# Recognition of YbiA by a helical minibinder

The target is the N-glycosidase YbiA. Its binding site combines a helix bearing methionine, isoleucine and arginine side chains with neighbouring loops that offer aromatic rings and small polar groups.

Target sequence: MSDNKTINFYSVSDEYGEFSNFAPFPVRIDGKKWPTSEHYFHAQKFVGDEHLEAIRKAKSPMIAARMGRSRKRPLRKDWESVKVSIMRKAVLAKFSQHEDLCTMLISTGNAKIVEHTSNDSYWGDGGNGSGKNMLGQILMQVREQLQDERG

The binder has 84 residues and faces this site with its first two helices.

Starting design: SEEERNLARIEELRNQLNALYEESLRQMKAEKDPKKREQFRAYHEGIKKQELLLEAAEDDLVGLEEAIAEAEAFIARLKAFLAQ

In silico complex, binder last:
């Protein structure tokens, strides 16, 4: 039964919307409090305290994401080589620091977790399952780590 | 110029999309009908897609009027949905 289960998420209002980087679960990373993992992820694209603070203070994860995609800020040269590790760090912090989220993630057992959207074929599945689903893969990796730590 | 007017319009549409996103989240939280909840989900995905399409048009300075028209049509549908 659980071996065939797939959990799709996208909107913060979905059943598993807590898995979204847009979900309003603050994280504390590198001595700072971030309103969402989305804020943290996009801020790490840039070098310089002024860029990080501007994104950290964005009023919503949608604004933070817009700032992270803007060409007005120089992208760090190594972004592509570090972006997966940065996302994993953010996801681990989020699900470690919020006990209800840790319990929820562990409760999914060994189900496949998918960010299901046509908007993103790298972090999500591209809507048709052809995408890499890197966020879902990271969520499953963090789930396994937390299961081991609590087992 | 026409380009300056289009870029200003894009910024206005971004503000509308953000406000409508927040309103749609609020309404969905109170909504119990499964069919309506799925419509809200589809609109949330659509809002984020419109943000990406407007940004791409702005970055390339190509297809600005087409992106604007599409976003305007989407916003009109979303406003009608939220008003019911």
């Amino acid at each position: 039964m659980s071996d065939n289960k797939t959990i799709n998420f996208y909107s913060v209002s979905d059943e598993y919307g807590e898995f979204s980087n847009f979900a309003p679960f603050p994280v504390r990373i590198d001595g700072k409090k971030w309103p969402t993992s989305e804020h943290y992820f996009h801020a790490q694209k840039f070098v310089g305290d002024e860029h990080l603070e501007a994104i950290r203070k964005a009023k919503s994860p949608m604004i933070a994401a817009r700032m992270g995609r803007s060409r007005k800020r120089p992208l760090r040269k190594d972004w592509e080589s570090v972006k997966v590790s940065i996302m994993r760090k953010a996801v681990l912090a989020k699900f470690s620091q919020h006990e209800d989220l840790c319990t929820m993630l562990i409760s999914t057992g060994n189900a496949k977790i998918v960010e299901h959207t046509s908007n993103d074929s790298y972090w999500g599945d591209g809507g048709n399952g052809s995408g890499k689903n890197m966020l879902g893969q990271i969520l499953m990796q963090v789930r396994e780590q937390l299961q081991d730590e609590r087992g | 110029s026409e380009e300056e007017r289009n870029l200003a319009r894009i910024e206005e549409l971004r503000n509308q999309l953000n406000a409508l996103y927040e309103e749609s989240l609020r309404q969905m939280k109170a909504e119990k009908d499964p069919k309506k909840r799925e419509q809200f989900r589809a609109y949330h995905e659509g809002i984020k897609k419109q943000e990406l399409l407007l940004e791409a048009a702005e970055d390339d300075l190509v297809g600005l009027e087409e992106a604007i028209a599409e976003a305007e049509a989407f916003i009109a549908r979303l406003k009608a949905f939220l008003a019911q």

All structures and binding effects described here are computed, not measured. Each step makes one or more substitutions in the binder and is compared with the running best, which is initially the starting design.

## The loops and the hydrophobic patch

Step 1. Against the target, the H44N variant is predicted to perform far worse than the running best. His44, on binder helix 2, hydrogen-bonds to target Ser11, whereas the variant cannot be placed reliably on the target. The shorter asparagine may fail to reach this loop.

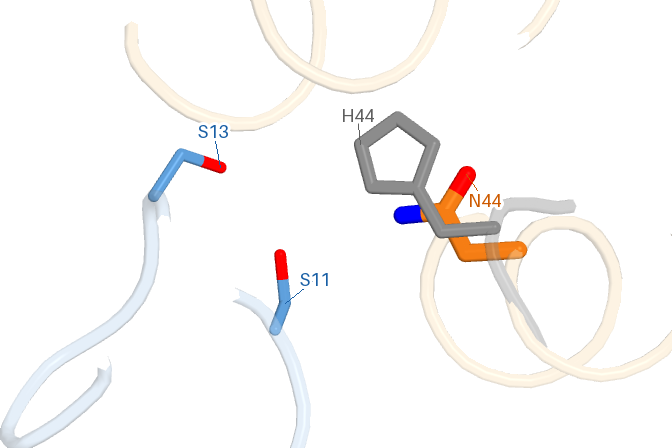
H44N beside target Ser11 and Ser13, with the old side chain in gray, the new one in orange and target residues in blue. Each close-up shows one of several predicted models, with close polar atoms joined by dashes; the text goes by what most predictions agree on, which may be fewer bonds.

Step 2. Under Y21V, predicted affinity for the target goes down sharply. Tyr21, on binder helix 1, rests against target Phe22 and Met62, and no credible complex emerges with valine. Although hydrophobic, valine is probably too small to cover this patch.

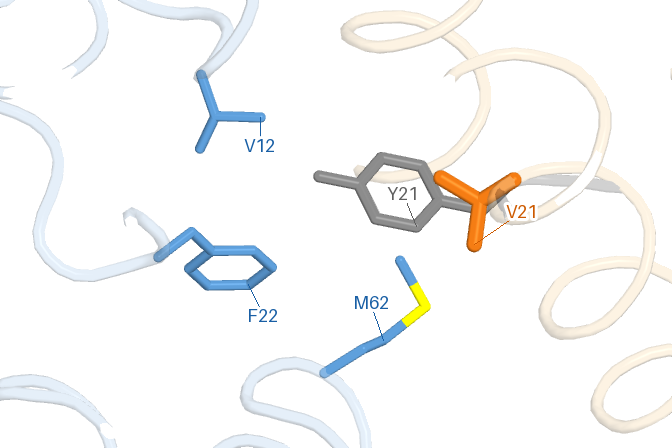
Y21V overlaid on the earlier pose, with target Val12, Phe22 and Met62.

Step 3. There is reason to expect that E45F makes binding much weaker. Glu45, on binder helix 2, lies against target Tyr10 and hydrogen-bonds to target Thr117 and Ser118, while its backbone bonds to target Asn119. The variant has no well-defined placement, plausibly because a phenyl ring cannot replace the carboxylate's hydrogen bonds.

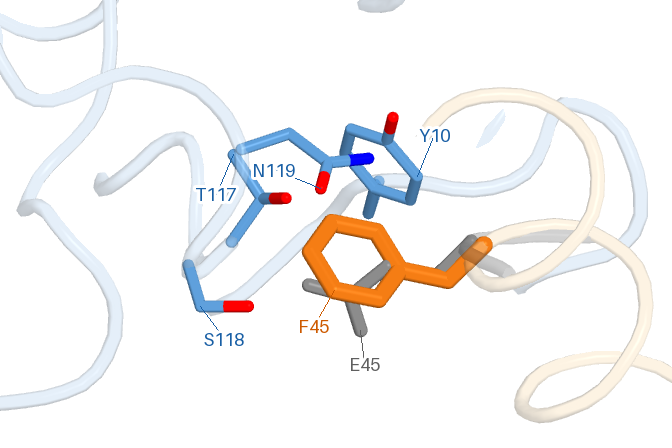
E45F overlaid on the earlier pose, with target Tyr10, Thr117, Ser118 and Asn119.

Step 4. With N18K applied, modelled binding is greatly reduced. Asn18, on binder helix 1, only grazes target Ser60, Met62 and Ile63, yet lysine leaves the whole binding mode uncertain. Such light contacts do not explain so large a loss.

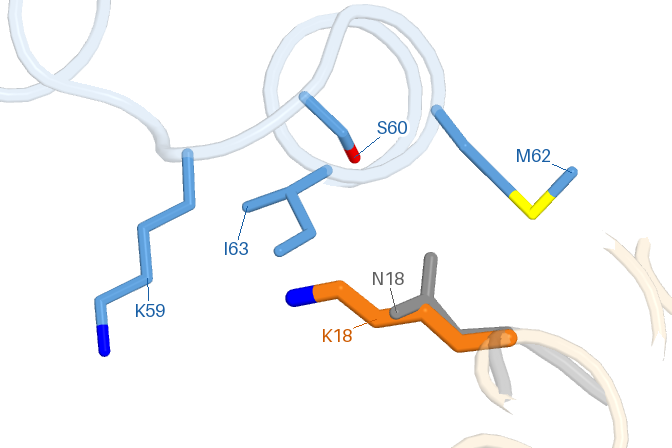
N18K overlaid on the earlier pose, with target Lys59, Ser60, Met62 and Ile63.

Step 5. With L25R/E45G, the binder is expected to hold the target far less avidly. On binder helix 1, a charged side chain replaces Leu25, which touches target Val12, while glycine removes the side chain bonded to target Thr117 and Ser118. No dependable complex results, and either substitution could be responsible.

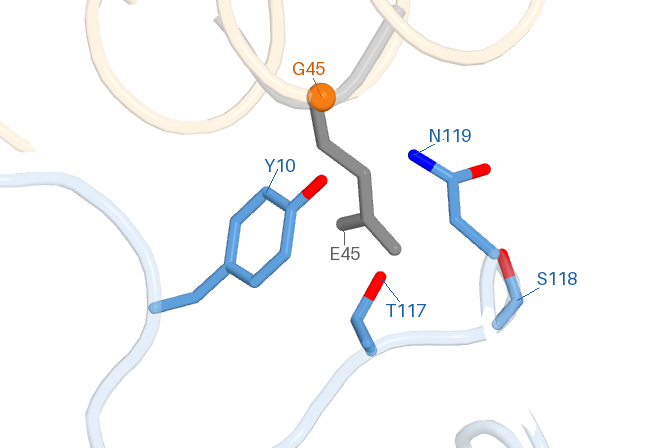
E45G overlaid on the earlier pose, with target Tyr10, Thr117, Ser118 and Asn119.

## The face of helix 2

Step 6. Against the target, the K48H/D59N variant is predicted to perform better, and it becomes the running best. Binder His48 lies against target Tyr10 and Phe22, as lysine does, and its ring may suit these aromatic neighbours better. Binder Asn59 gives up a salt bridge to target Arg71 but still touches it, and hydrogen-bonds to the backbone of target Arg69 and Arg71. Binder Asn18 also settles against target Met62. Neither substitution can be credited alone.

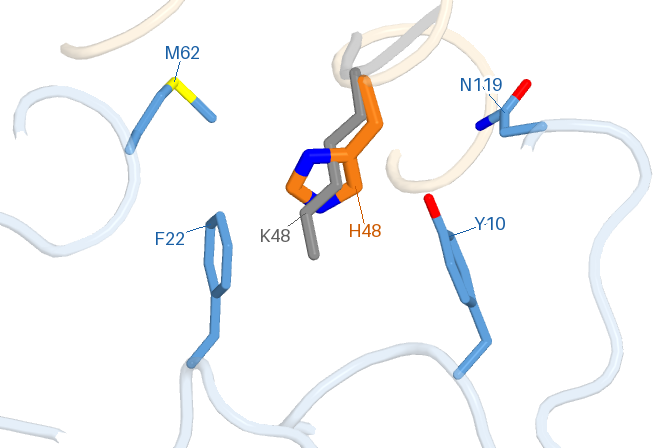
K48H among target Tyr10, Phe22, Met62 and Asn119.

Step 7. Under H44E, computed affinity goes up, and the substitution is carried forward. Binder Glu44 preserves the hydrogen bond to target Ser11 and adds packing against target Tyr10 and Ser11. Its flexible side chain seems to fit the loop more closely while supplying a good hydrogen-bond acceptor.

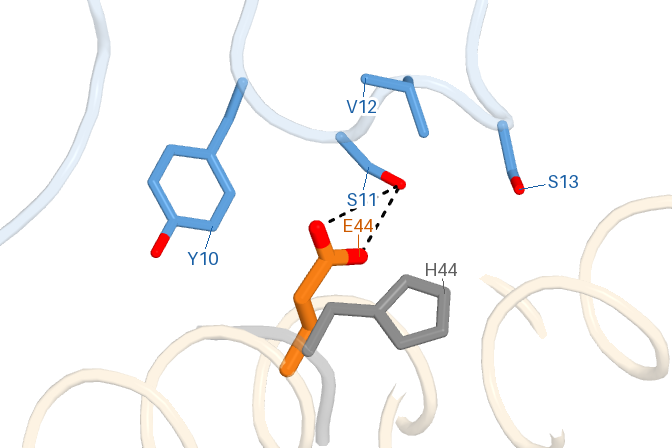
H44E beside target Tyr10, Ser11, Val12 and Ser13.

Step 8. There is reason to expect that E45P makes binding weaker. Binder Pro45 retains contact with target Tyr10 and the backbone bond to target Asn119, but loses the bonds to target Thr117 and Ser118, a likely cause of the decline. Proline also tends to strain helices, and packing is lost elsewhere, including that of binder Glu51 against target Met62. Glutamate stays.

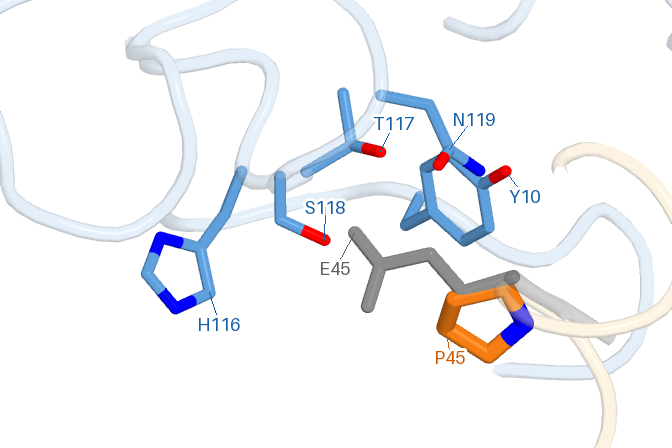
E45P beside target Tyr10 and the target loop from His116 to Asn119.

## The target helix and its surroundings

Step 9. With N18I applied, predicted binding is maintained, and the running best stands. Binder Asn18 by now hydrogen-bonds to target Ser60 and touches target Met62. Isoleucine forfeits the bond but lies against target Met62, Ile63 and Arg66, and binder Ile47 also meets that methionine. The added packing apparently offsets the lost polar contact.

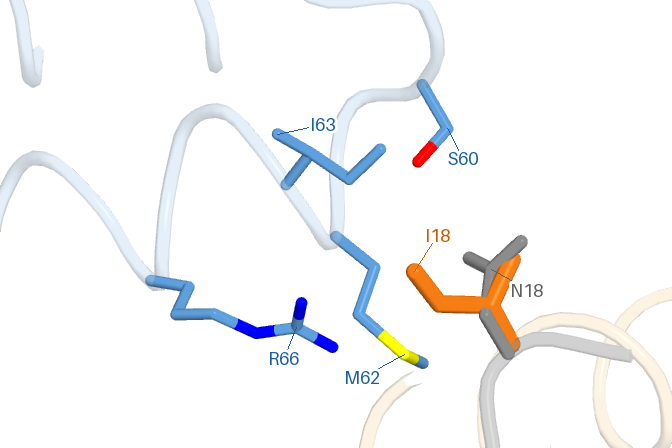
N18I beside target Ser60, Met62, Ile63 and Arg66.

Step 10. With E55S, the binder is expected to bind more avidly, and serine joins the running best. Glu55, on binder helix 2, has a salt bridge to target Arg69 in the starting design, but by this step only touches target Arg69 and Ser70 and bonds to the latter's backbone. Serine hydrogen-bonds to the arginine and still rests against it. A short polar group may fit here more easily than a long acid without a salt bridge.

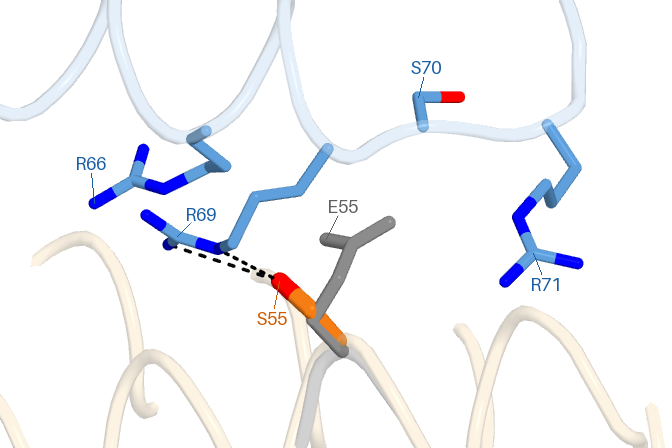
E55S beside target Arg66, Arg69, Ser70 and Arg71.

## The serine-rich loop

Step 11. Against the target, the R37Y variant is predicted to perform on par with the running best, and is not retained. Arg37, on binder helix 2, bonds to the backbone of target Ser13 and forms a salt bridge with target Asp14. Tyrosine hydrogen-bonds to both and touches the serine, while binder Leu25 and Met28 lose some contacts with this loop. Gains and losses seem to cancel.

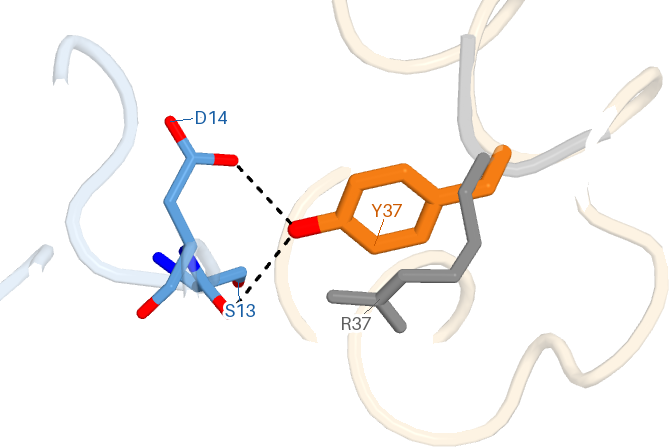
R37Y beside target Ser13 and Asp14.

Step 12. Under L25F/E58T, computed affinity falls steeply. Binder Leu25 touches target Val12 and bonds through its backbone to target Ser13, whereas Glu58, on binder helix 2, merely brushes target Lys72. The variant finds no convincing orientation. Crowding by the larger phenylalanine is plausible, although threonine may contribute.

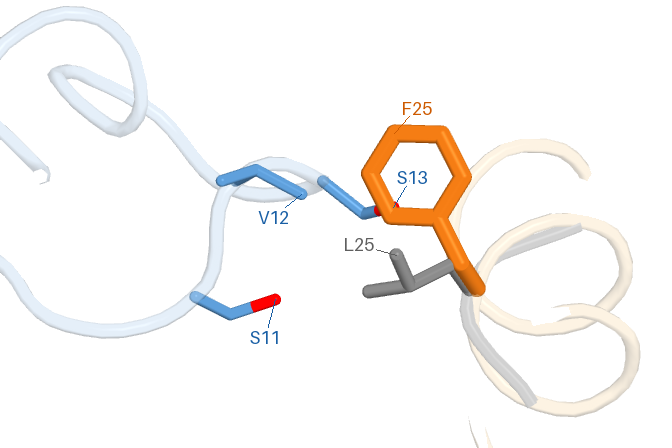
L25F overlaid on the earlier pose, with target Ser11, Val12 and Ser13.

## Charged and polar contacts across the site

Step 13. There is reason to expect that N18R makes binding neither stronger nor weaker, so asparagine stays. Binder Arg18 loses the bond to target Ser60 but lies along target Met62 and Ile63. Positive charge alone therefore cannot explain the result with lysine.

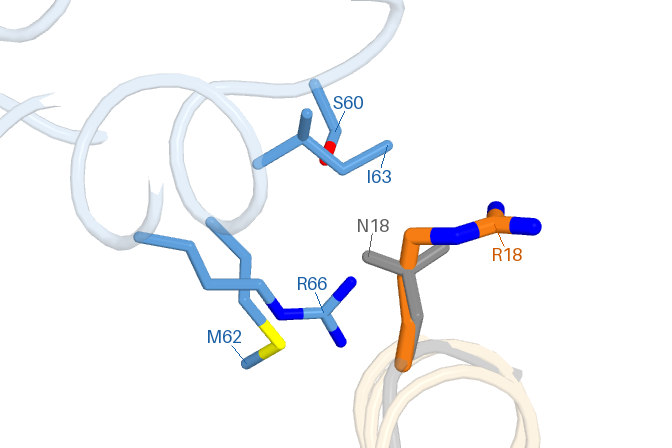
N18R beside target Ser60, Met62, Ile63 and Arg66.

Step 14. With E51Q/E58F applied, modelled binding is severely reduced. Glu51, on binder helix 2, touches target Met62 and forms salt bridges with target Arg66 and Arg69, which neutral glutamine cannot reproduce. That may be why no reliable complex appears. However, both this pair and L25F/E58T remove binder Glu58, so a role for that residue remains possible.

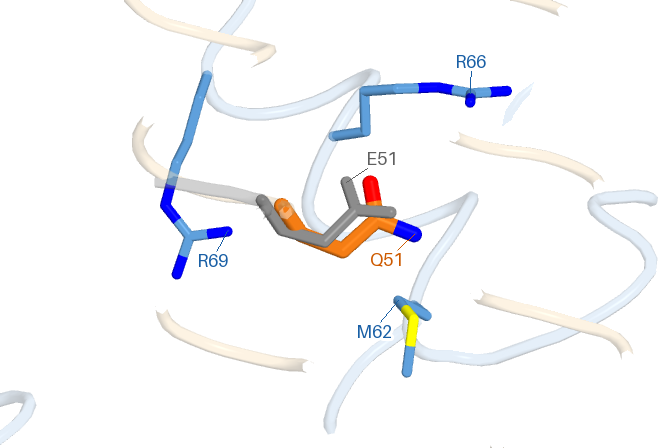
E51Q beside target Met62, Arg66 and Arg69.

Step 15. With K49Y, the predictions suggest that the binder may well bind just as before. Lys49, on binder helix 2, rests against target Asn119, which tyrosine hardly reaches, while binder Asn59 gains contact with target Ser70. The lysine contact appears dispensable, but the running best is unchanged.

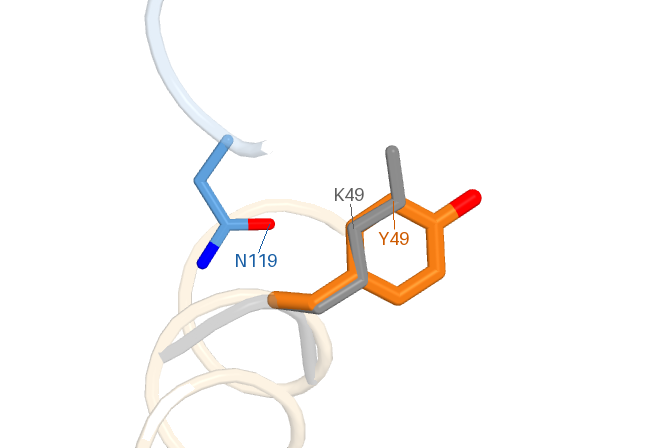
K49Y beside target Asn119.

Step 16. Against the target, the R14E variant is predicted to match the running best without displacing it. Arg14, on binder helix 1, sits close to the like-charged target Arg66. Glutamate keeps the packing and backbone hydrogen bond and adds a salt bridge. The cost of stripping water from the charges may cancel the benefit.

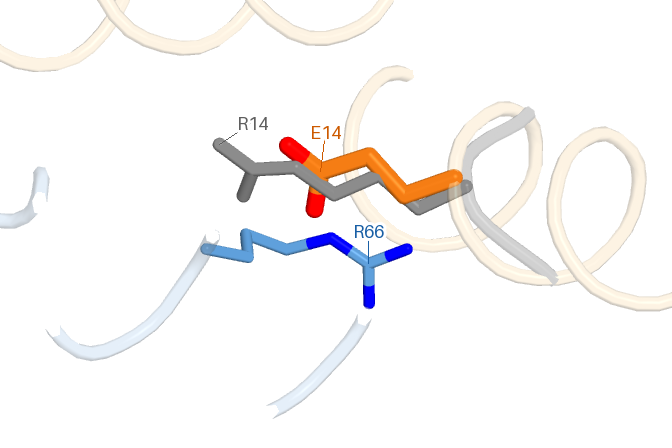
R14E beside target Arg66.

Step 17. Under E2Q/E44H, computed affinity holds steady, and neither substitution is kept. Position 2, on binder helix 1, has no lasting target contact in either form. Binder His44 touches and bonds to target Ser11 but lacks glutamate's contact with target Tyr10. The contacts do not explain why this reversal costs nothing, and glutamate's earlier advantage may depend on the accompanying sequence.

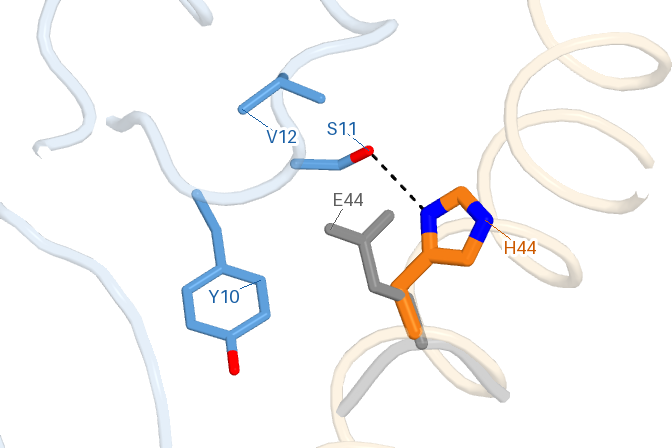
E44H beside target Tyr10, Ser11 and Val12.

Step 18. There is reason to expect that E45D leaves binding about as strong, so glutamate remains. Binder Asp45 preserves the hydrogen bonds to target Thr117 and Ser118 and adds side-chain bonds to target Tyr10 and Asn119, while binder Arg41 loses packing against target Asp14. The carboxylate seems to matter more than its exact reach.

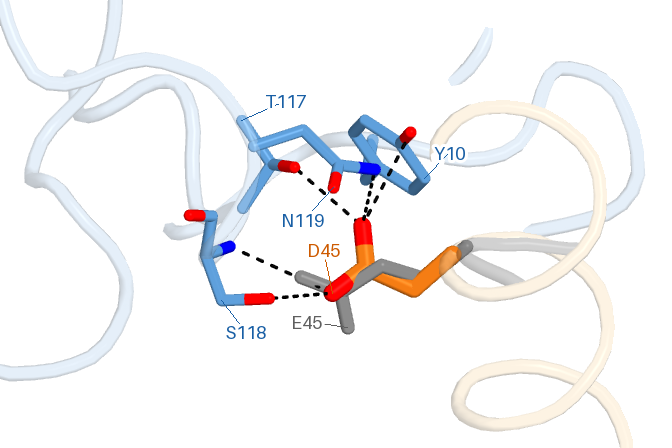
E45D among target Tyr10, Thr117, Ser118 and Asn119.

Step 19. With R14Y/S55Y applied, predicted binding is greatly reduced, and the pair is set aside. The binder shifts: position 14 moves from target Arg66 to target Lys59 and Ile63, and position 55 from target Arg69 to target Ile63 and Arg66. New contacts form, but binder Tyr21 leaves target Phe22, and binder Asn18 leaves target Ser60 and Met62. One or both rings may be incompatible with the earlier fit.

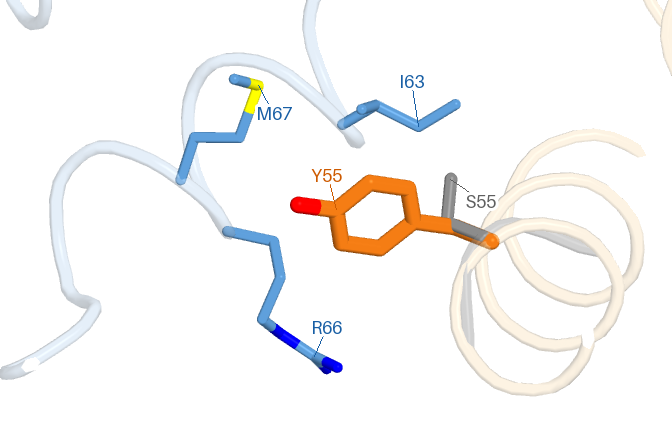
S55Y with the old binder overlaid on the new pose, beside target Ile63, Arg66 and Met67.

## The interface as a whole

The overall best design carries H44E/K48H/E55S/D59N. It has a confidently modelled interface and is predicted to bind far better than the starting design.

Final design: SEEERNLARIEELRNQLNALYEESLRQMKAEKDPKKREQFRAYEEGIHKQELLLSAAENDLVGLEEAIAEAEAFIARLKAFLAQ

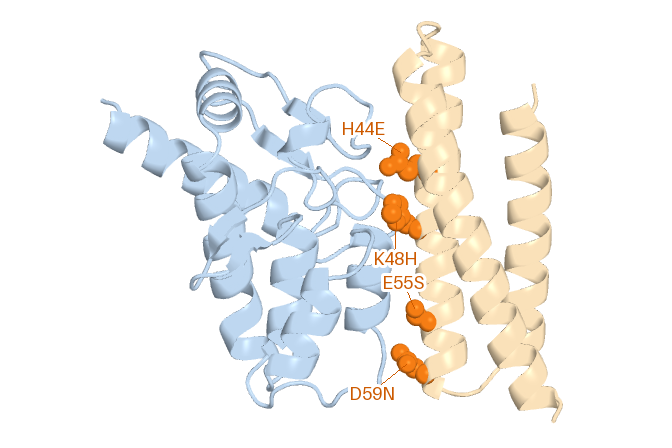
The final complex, with the target in pale blue, the binder in pale orange and side chains that differ from the start as orange spheres.

On binder helix 1, the predictions favor a large aromatic residue at position 21 over target Phe22 and Met62. On helix 2, they favor a carboxylate at 45 for target Thr117 and Ser118, glutamate or histidine at 44 for target Ser11, and a small polar residue at 55 beside target Arg69. Paired substitutions give less direct support to binder Leu25 against target Val12, binder His48 against the target's aromatic rings, binder Glu51 between target Arg66 and Arg69, and binder Asn59 along the target backbone.

Binder positions 14, 18, 37 and 49 tolerate some variation, though added contacts there bring no predicted gain. The predictions disfavor valine at 21, asparagine at 44, lysine at 18, loss of the acid at 45, and tyrosines placed together at 14 and 55.